# Tuning a helical minibinder against a CheX-like protein

Our target is a chemotaxis phosphatase CheX-like domain-containing protein from an alphaproteobacterium: MEHFILNPQVRMELPDVITRQVSMIFQSMFGVSVEKADRSQTSFNDDDLISCVSLSQDQLKILLRFGFPRLLLTPLLQKIYGPVIGKHETTFEDAVCEIANIVCNAVKKHLNENGFSFLMSIPKIEHDFKTRFEKGSDDHLQLEFILQKDRFSVDMITFFKKEVLINEAYS

Our starting binder has 81 residues: KLTKEERQAQRLYLRVRFYANEYKKDKEEGGDDEEIEEKYFSYKSEQKDKFKEIISNYNDDSEEEIKKLMIKLYLYLIYFL

The site is mostly helical. The target offers a nonpolar patch, including Met24, Ile25, Met29, Ile80, Tyr81 and Ile102, alongside the acidic Glu93, Asp94 and Glu98. The binder lays its first helix across both.

All structures here are predicted, and every effect comes from comparing modelled interfaces, with nothing measured. We compare each mutant with the template, the best design so far. Substitutions are always in the binder.

## Leu2→Phe

We begin in the binder's N-terminal loop, where Leu2 has no steady contact with the target. The substitution is computed to be favorable, and this mutant becomes the template. Phe2 rests against the target's Ile85 and His88, although binder Lys25 loses its hydrogen bond to target Ser28. The larger, flat ring probably reaches surface that leucine misses.

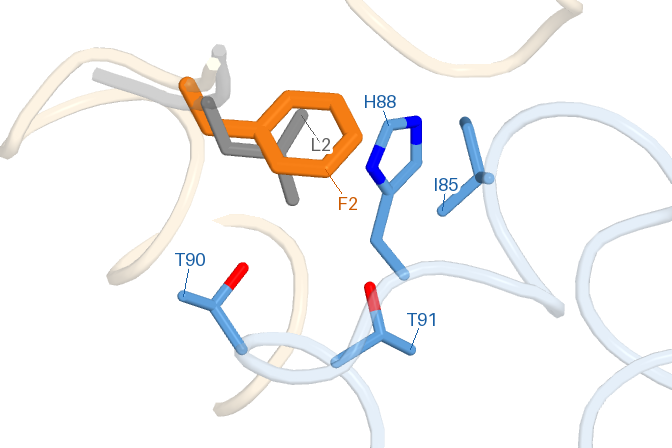
Leu2→Phe near target Ile85 and His88, with the old side chain gray, the new one orange and target residues blue. In every panel, a dashed line is a polar contact in that particular model; the text counts only contacts that most of the models share.

## Phe2→Leu + Lys50→Ile + Lys52→Glu

Now we exchange that ring, along with two helix 2 lysines that make no lasting contact. The mutant scores below the template. Leu2 only grazes the target's Ile85, Thr90 and Thr91, and the other new residues stay off the interface. Losing the aromatic packing is the likeliest cause.

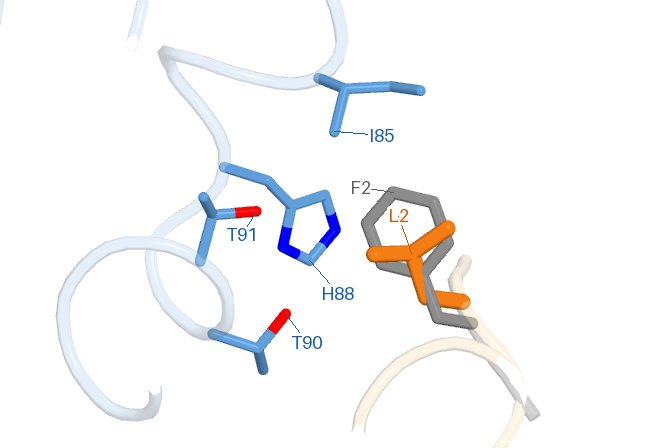
Phe2→Leu beside target Ile85, His88, Thr90 and Thr91.

## Leu77→Glu

The binder's Leu77 sits in helix 3, without a stable target contact. Glutamate is predicted to be tolerated but brings no gain, so the template stays. It finds no partner either, which may explain the indifference. Elsewhere, binder Lys25 regains its bond to target Ser28.

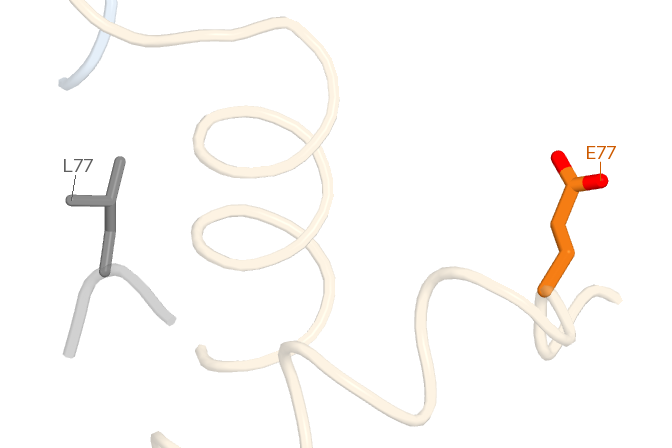
Leu77→Glu, with the old binder overlaid on the new pose and no target residue close enough to draw.

## Arg17→Tyr

Back in helix 1, Arg17 hydrogen-bonds to the backbone of target Met29 and leans on target Ile80. Predicted affinity decreases sharply with tyrosine. The mutant cannot be placed reliably, so we have no new contacts to read. Perhaps a rigid ring cannot reproduce arginine's flexible reach to that backbone.

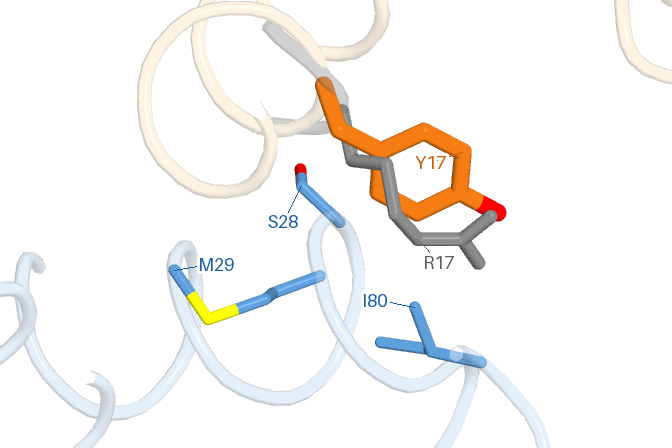
Arg17→Tyr near target Ser28, Met29 and Ile80.

## Lys52→Glu + Glu63→Asp

Neither Lys52 in helix 2 nor Glu63 in the loop before helix 3 holds on to the target. This pair scores far above the template and replaces it. Asp63 merely brushes target Val84, but nearby, binder Glu65 now packs against target Val84 and Ile85, and binder Ile66 against Ile85. Binder Arg7, meanwhile, loses its salt bridge to target Glu93. The start of helix 3 may be better seated, though we cannot credit either substitution alone.

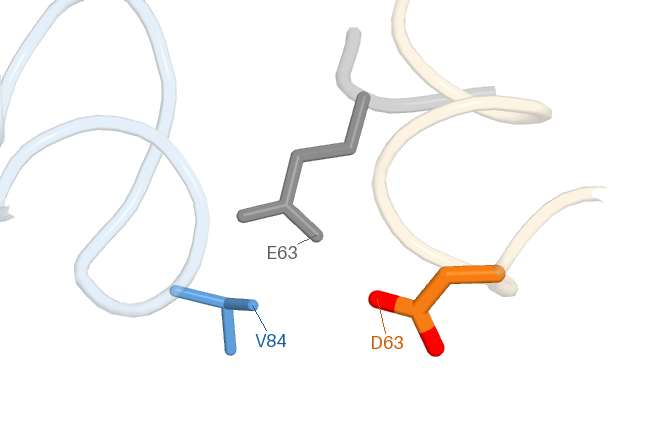
Glu63→Asp near target Val84, with the old binder overlaid on the new pose.

## Phe2→Tyr + Arg11→Leu + Glu65→Leu

Here Phe2 touches the target's Ile85 and His88, Arg11 its Asp94, and Glu65 its Val84 and Ile85. The combination is computed to be strongly unfavorable. Tyr2 keeps only His88, Leu11 shifts to Glu98, and Leu65 retains the old partners. Binder Leu14 also slips off target Ile80 and Tyr81. My suspicion falls on putting a nonpolar leucine against acidic surface, but it is not isolated.

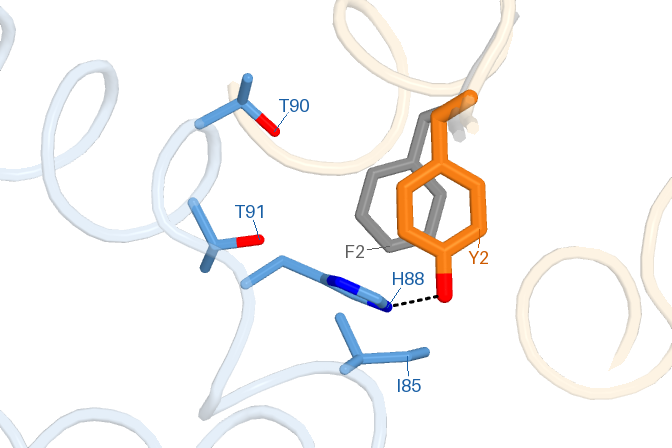
Phe2→Tyr beside target Ile85, His88, Thr90 and Thr91.

## Arg15→Lys + Phe18→Ile + Glu22→Tyr

These positions run along helix 1. Arg15 forms a salt bridge with target Glu98, Phe18 nestles among the target's Met24, Ile25, Ser28, Met29 and Ile102, and Glu22 hydrogen-bonds to its Ser28. The substitutions are predicted to be severely damaging, and no trustworthy pose emerges. Isoleucine plausibly underfills the ring's space, although the other two could contribute.

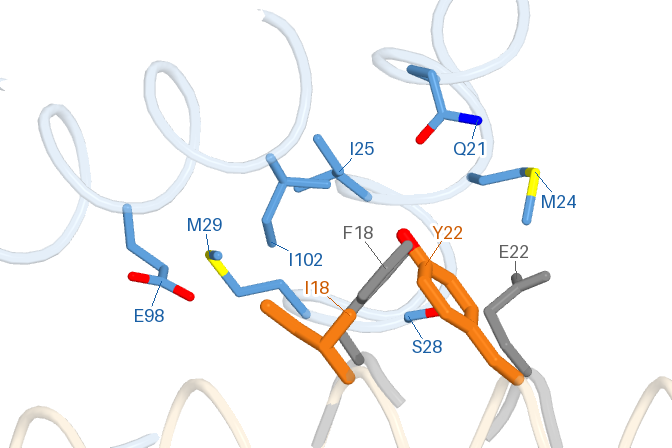
Phe18→Ile + Glu22→Tyr, with target residues including Met24, Ile25, Ser28, Met29 and Ile102.

## Arg7→Lys + Arg11→Asn + Ile66→Leu

Arg7 lies against target Thr90 and pairs with target Asp94, which Arg11 also touches. Ile66 meets target Ile85. This mutant scores far below the template. Lys7 keeps the salt bridge but loses Thr90, Asn11 makes only glancing contacts, and Leu66 still meets Ile85. The acidic stretch seems to favor arginine's length and broad charged tip.

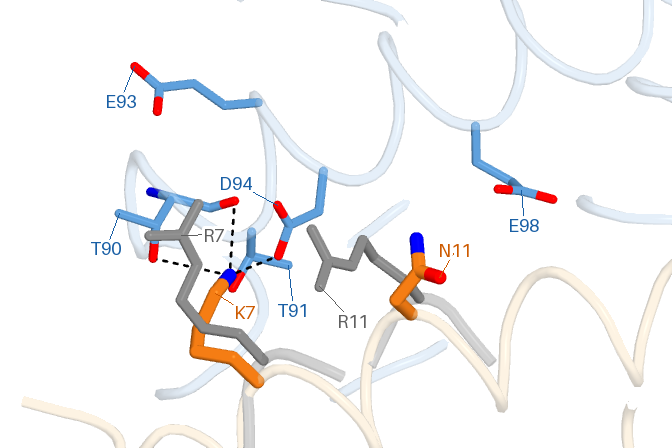
Arg7→Lys + Arg11→Asn facing target Thr90, Glu93, Asp94 and Glu98.

## Glu35→Asp + Gln47→Leu + Met70→Phe

Next come two helix 2 residues and one from helix 3, none in steady contact with the target. Predicted affinity increases, and we carry all three substitutions forward. Asp35 just skims target Lys109, while Leu47 and Phe70 remain off the interface. Binder Arg7 recovers target Glu93 and binder Arg11 reaches target Cys97, but binder Phe2 leaves target Ile85. The effect may be indirect, through how the helices sit together; the contacts do not settle it.

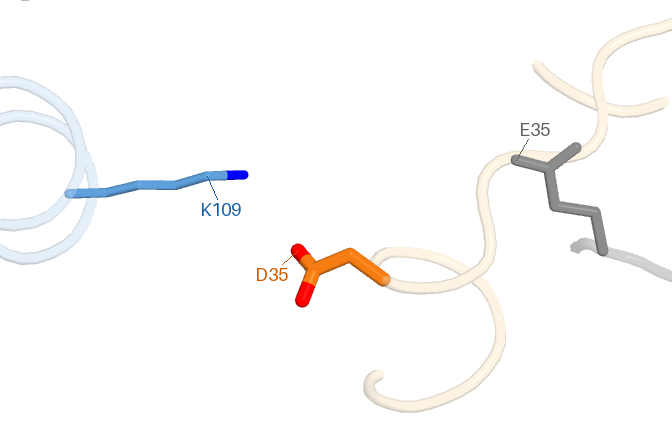
Glu35→Asp near target Lys109, with the old binder overlaid on the new pose.

## Gln10→Arg + Arg11→Leu + Glu22→Val

Gln10 hydrogen-bonds to the target's Tyr81 and Thr91, Arg11 forms a salt bridge with its Asp94, and Glu22 bonds to its Ser28. Together these substitutions are computed to be highly unfavorable. Yet Arg10 looks well connected, adding bonds to Thr90 and a salt bridge to Asp94. Leu11, however, abandons Asp94, Val22 keeps only target Met24, and binder Phe18 loses target Met29. Gains at one position apparently cannot cover losses along the helix.

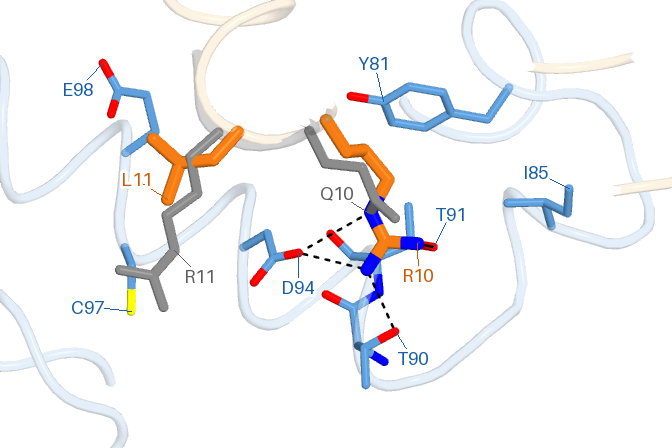
Gln10→Arg + Arg11→Leu, with target residues including Tyr81, Thr90, Thr91, Asp94 and Glu98.

## Glu22→Ile + Lys25→Leu + Glu65→His

Glu22 contacts the target's Met24 and Ser28, Lys25 grazes that serine, and Glu65 now pairs with target Lys87. Predicted affinity decreases. Ile22 keeps only Met24, Leu25 has no steady partner, and His65 moves to Val84 and Ile85. Again, binder Phe18 leaves target Met29. Losing the Ser28 hydrogen bond may loosen this end of helix 1.

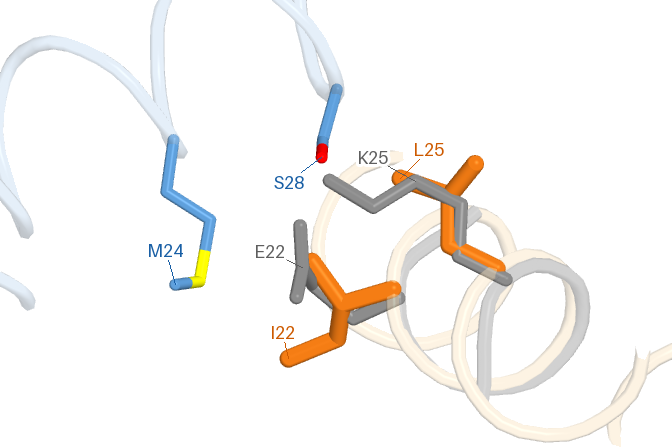
Glu22→Ile + Lys25→Leu near target Met24 and Ser28.

## Asn21→Gln

The binder's Asn21 rests on target Ser28 and hydrogen-bonds to its backbone. The longer amide scores level with the template, which we keep. Gln21 preserves the packing without the bond, and binder Gln10 loses its backbone bond to target Tyr81. Individually, those bonds appear dispensable.

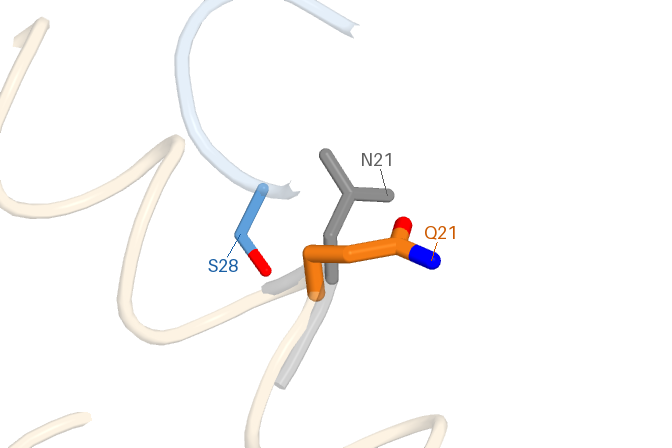
Asn21→Gln beside target Ser28.

## Glu65→Arg + Lys72→Phe

In helix 3, Glu65 has its salt bridge to target Lys87, and Lys72 lightly touches the target's Ile80, Tyr81 and Gly82. The pair is predicted to be tolerated, with no advantage, and is set aside. Arg65 only skims Val84, and Phe72 only Ile80. Even a charge reversal passes, so the bridge may matter little, or new packing by binder Phe2 and Leu69 on target Ile85 may compensate.

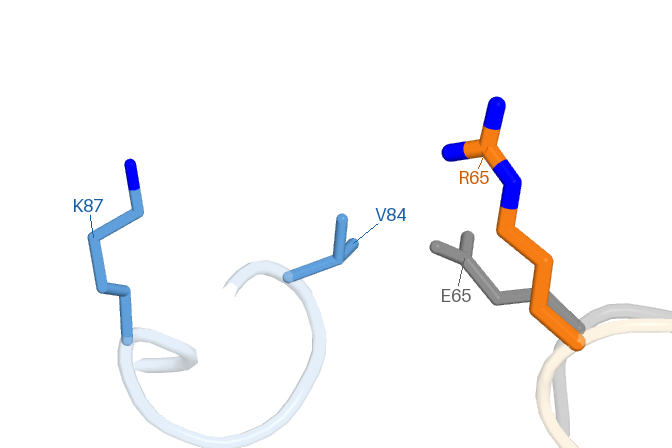
Glu65→Arg near target Val84 and Lys87.

## Lys72→Phe

What happens if only Lys72, with its light contact around target Tyr81, is replaced? Predicted affinity is essentially unchanged, and so is our template. Phe72 makes no lasting contact, so the ring seems to find nothing to fill. The same extra packing on target Ile85 appears, without benefit.

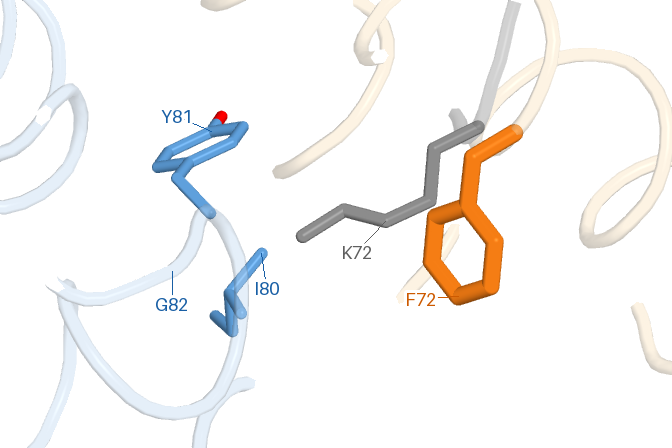
Lys72→Phe near target Ile80, Tyr81 and Gly82.

## Arg17→Asp + Ile66→Leu

We return to Arg17, which spans the target's Met29 and Ile80, together with Ile66, now without a steady partner. The mutant scores below the template. Leu66 picks up target Val84, but Asp17 hardly reaches Ser28 and Met29, and binder Phe18 loses Met29. Aspartate is short and cannot normally donate a hydrogen bond, so, like tyrosine, it is probably a poor substitute for arginine.

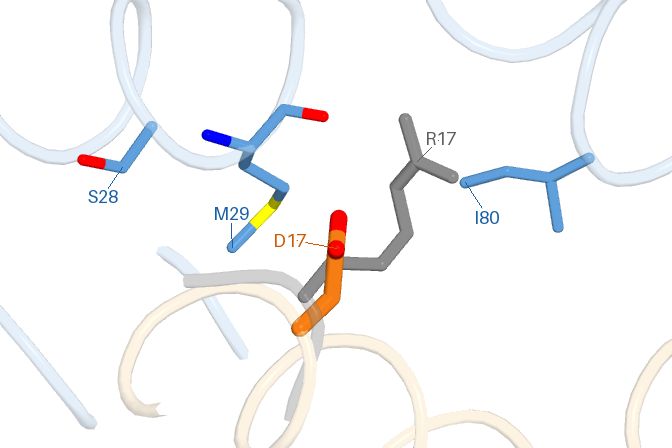
Arg17→Asp near target Ser28, Met29 and Ile80.

## Phe2→Leu + Asp35→Glu

Phe2 rests on target His88, and Asp35 skims target Lys109. Restoring both starting residues is computed to be unfavorable. Leu2 still meets His88, while Glu35 loses its faint contact. Binder Arg7 gives up target Glu93, and binder Arg11 target Cys97. This fits the earlier preference for phenylalanine, although either reversal could be responsible.

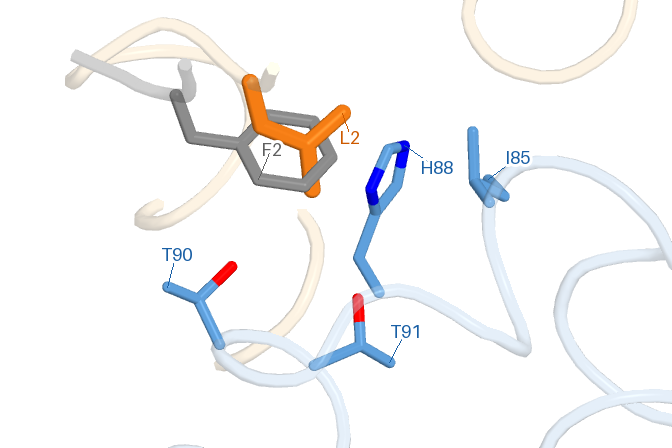
Phe2→Leu beside target Ile85, His88, Thr90 and Thr91.

## Arg7→Tyr + Leu14→Glu

Arg7 forms salt bridges with the target's Glu93 and Asp94, while Leu14 tucks against its Met29, Tyr81 and Ala95. This pair is predicted to be very damaging, and the complex has no dependable pose. Presumably tyrosine forfeits the charge pairing, while glutamate brings a negative charge into nonpolar surroundings bordered by acids.

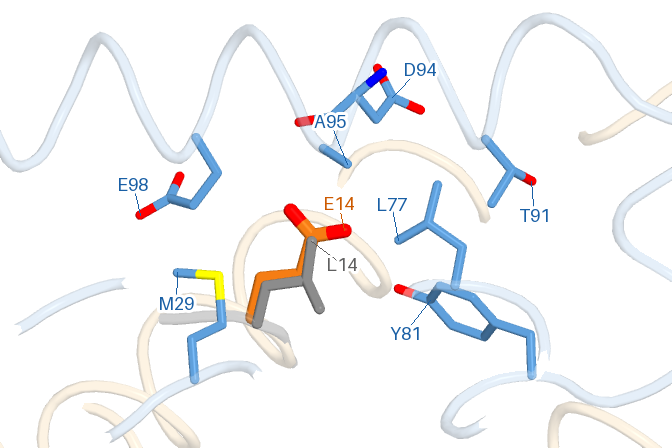
Leu14→Glu, overlaid on the earlier design's pose, with target residues including Met29, Tyr81, Ala95 and Glu98.

## What this target wants

The best design carries Leu2→Phe + Glu35→Asp + Gln47→Leu + Lys52→Glu + Glu63→Asp + Met70→Phe. It scores far above the start, with a confidently predicted interface.

Its sequence is: KFTKEERQAQRLYLRVRFYANEYKKDKEEGGDDEDIEEKYFSYKSELKDKFEEIISNYNDDSDEEIKKLFIKLYLYLIYFL

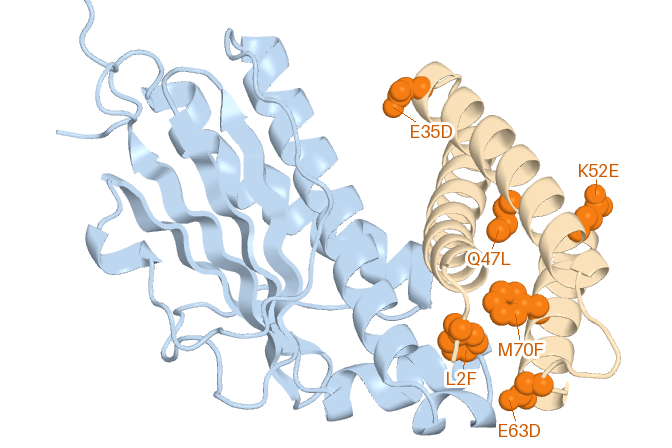
The final complex, with the target pale blue, the binder pale orange and side chains that differ from the start as orange spheres.

So what do the predictions favor? They favor keeping the binding face of helix 1. Binder Leu14 and Phe18 supply nonpolar bulk around target Met29. Binder Arg7, Arg11 and Arg15 supply long, positive side chains for the target's Glu93, Asp94 and Glu98. Binder Arg17 reaches the backbone of target Met29, while binder Gln10 and Glu22 offer hydrogen bonds to target Thr91 and Ser28, respectively. Most of these were changed only in groups, so their individual importance remains an inference.

At the edges, the predictions favor phenylalanine at binder position 2, against target His88. Binder Leu69 and Leu73 cover target Tyr81, while binder positions 21, 65, 72 and 77 accept some variation. Substitutions with little direct contact can also help, possibly by adjusting the pose.

Finally, the predictions argue against short or uncharged replacements for the interface arginines, tyrosine at position 17, a charge at 14, a smaller side chain at 18, and nonpolar residues at 22.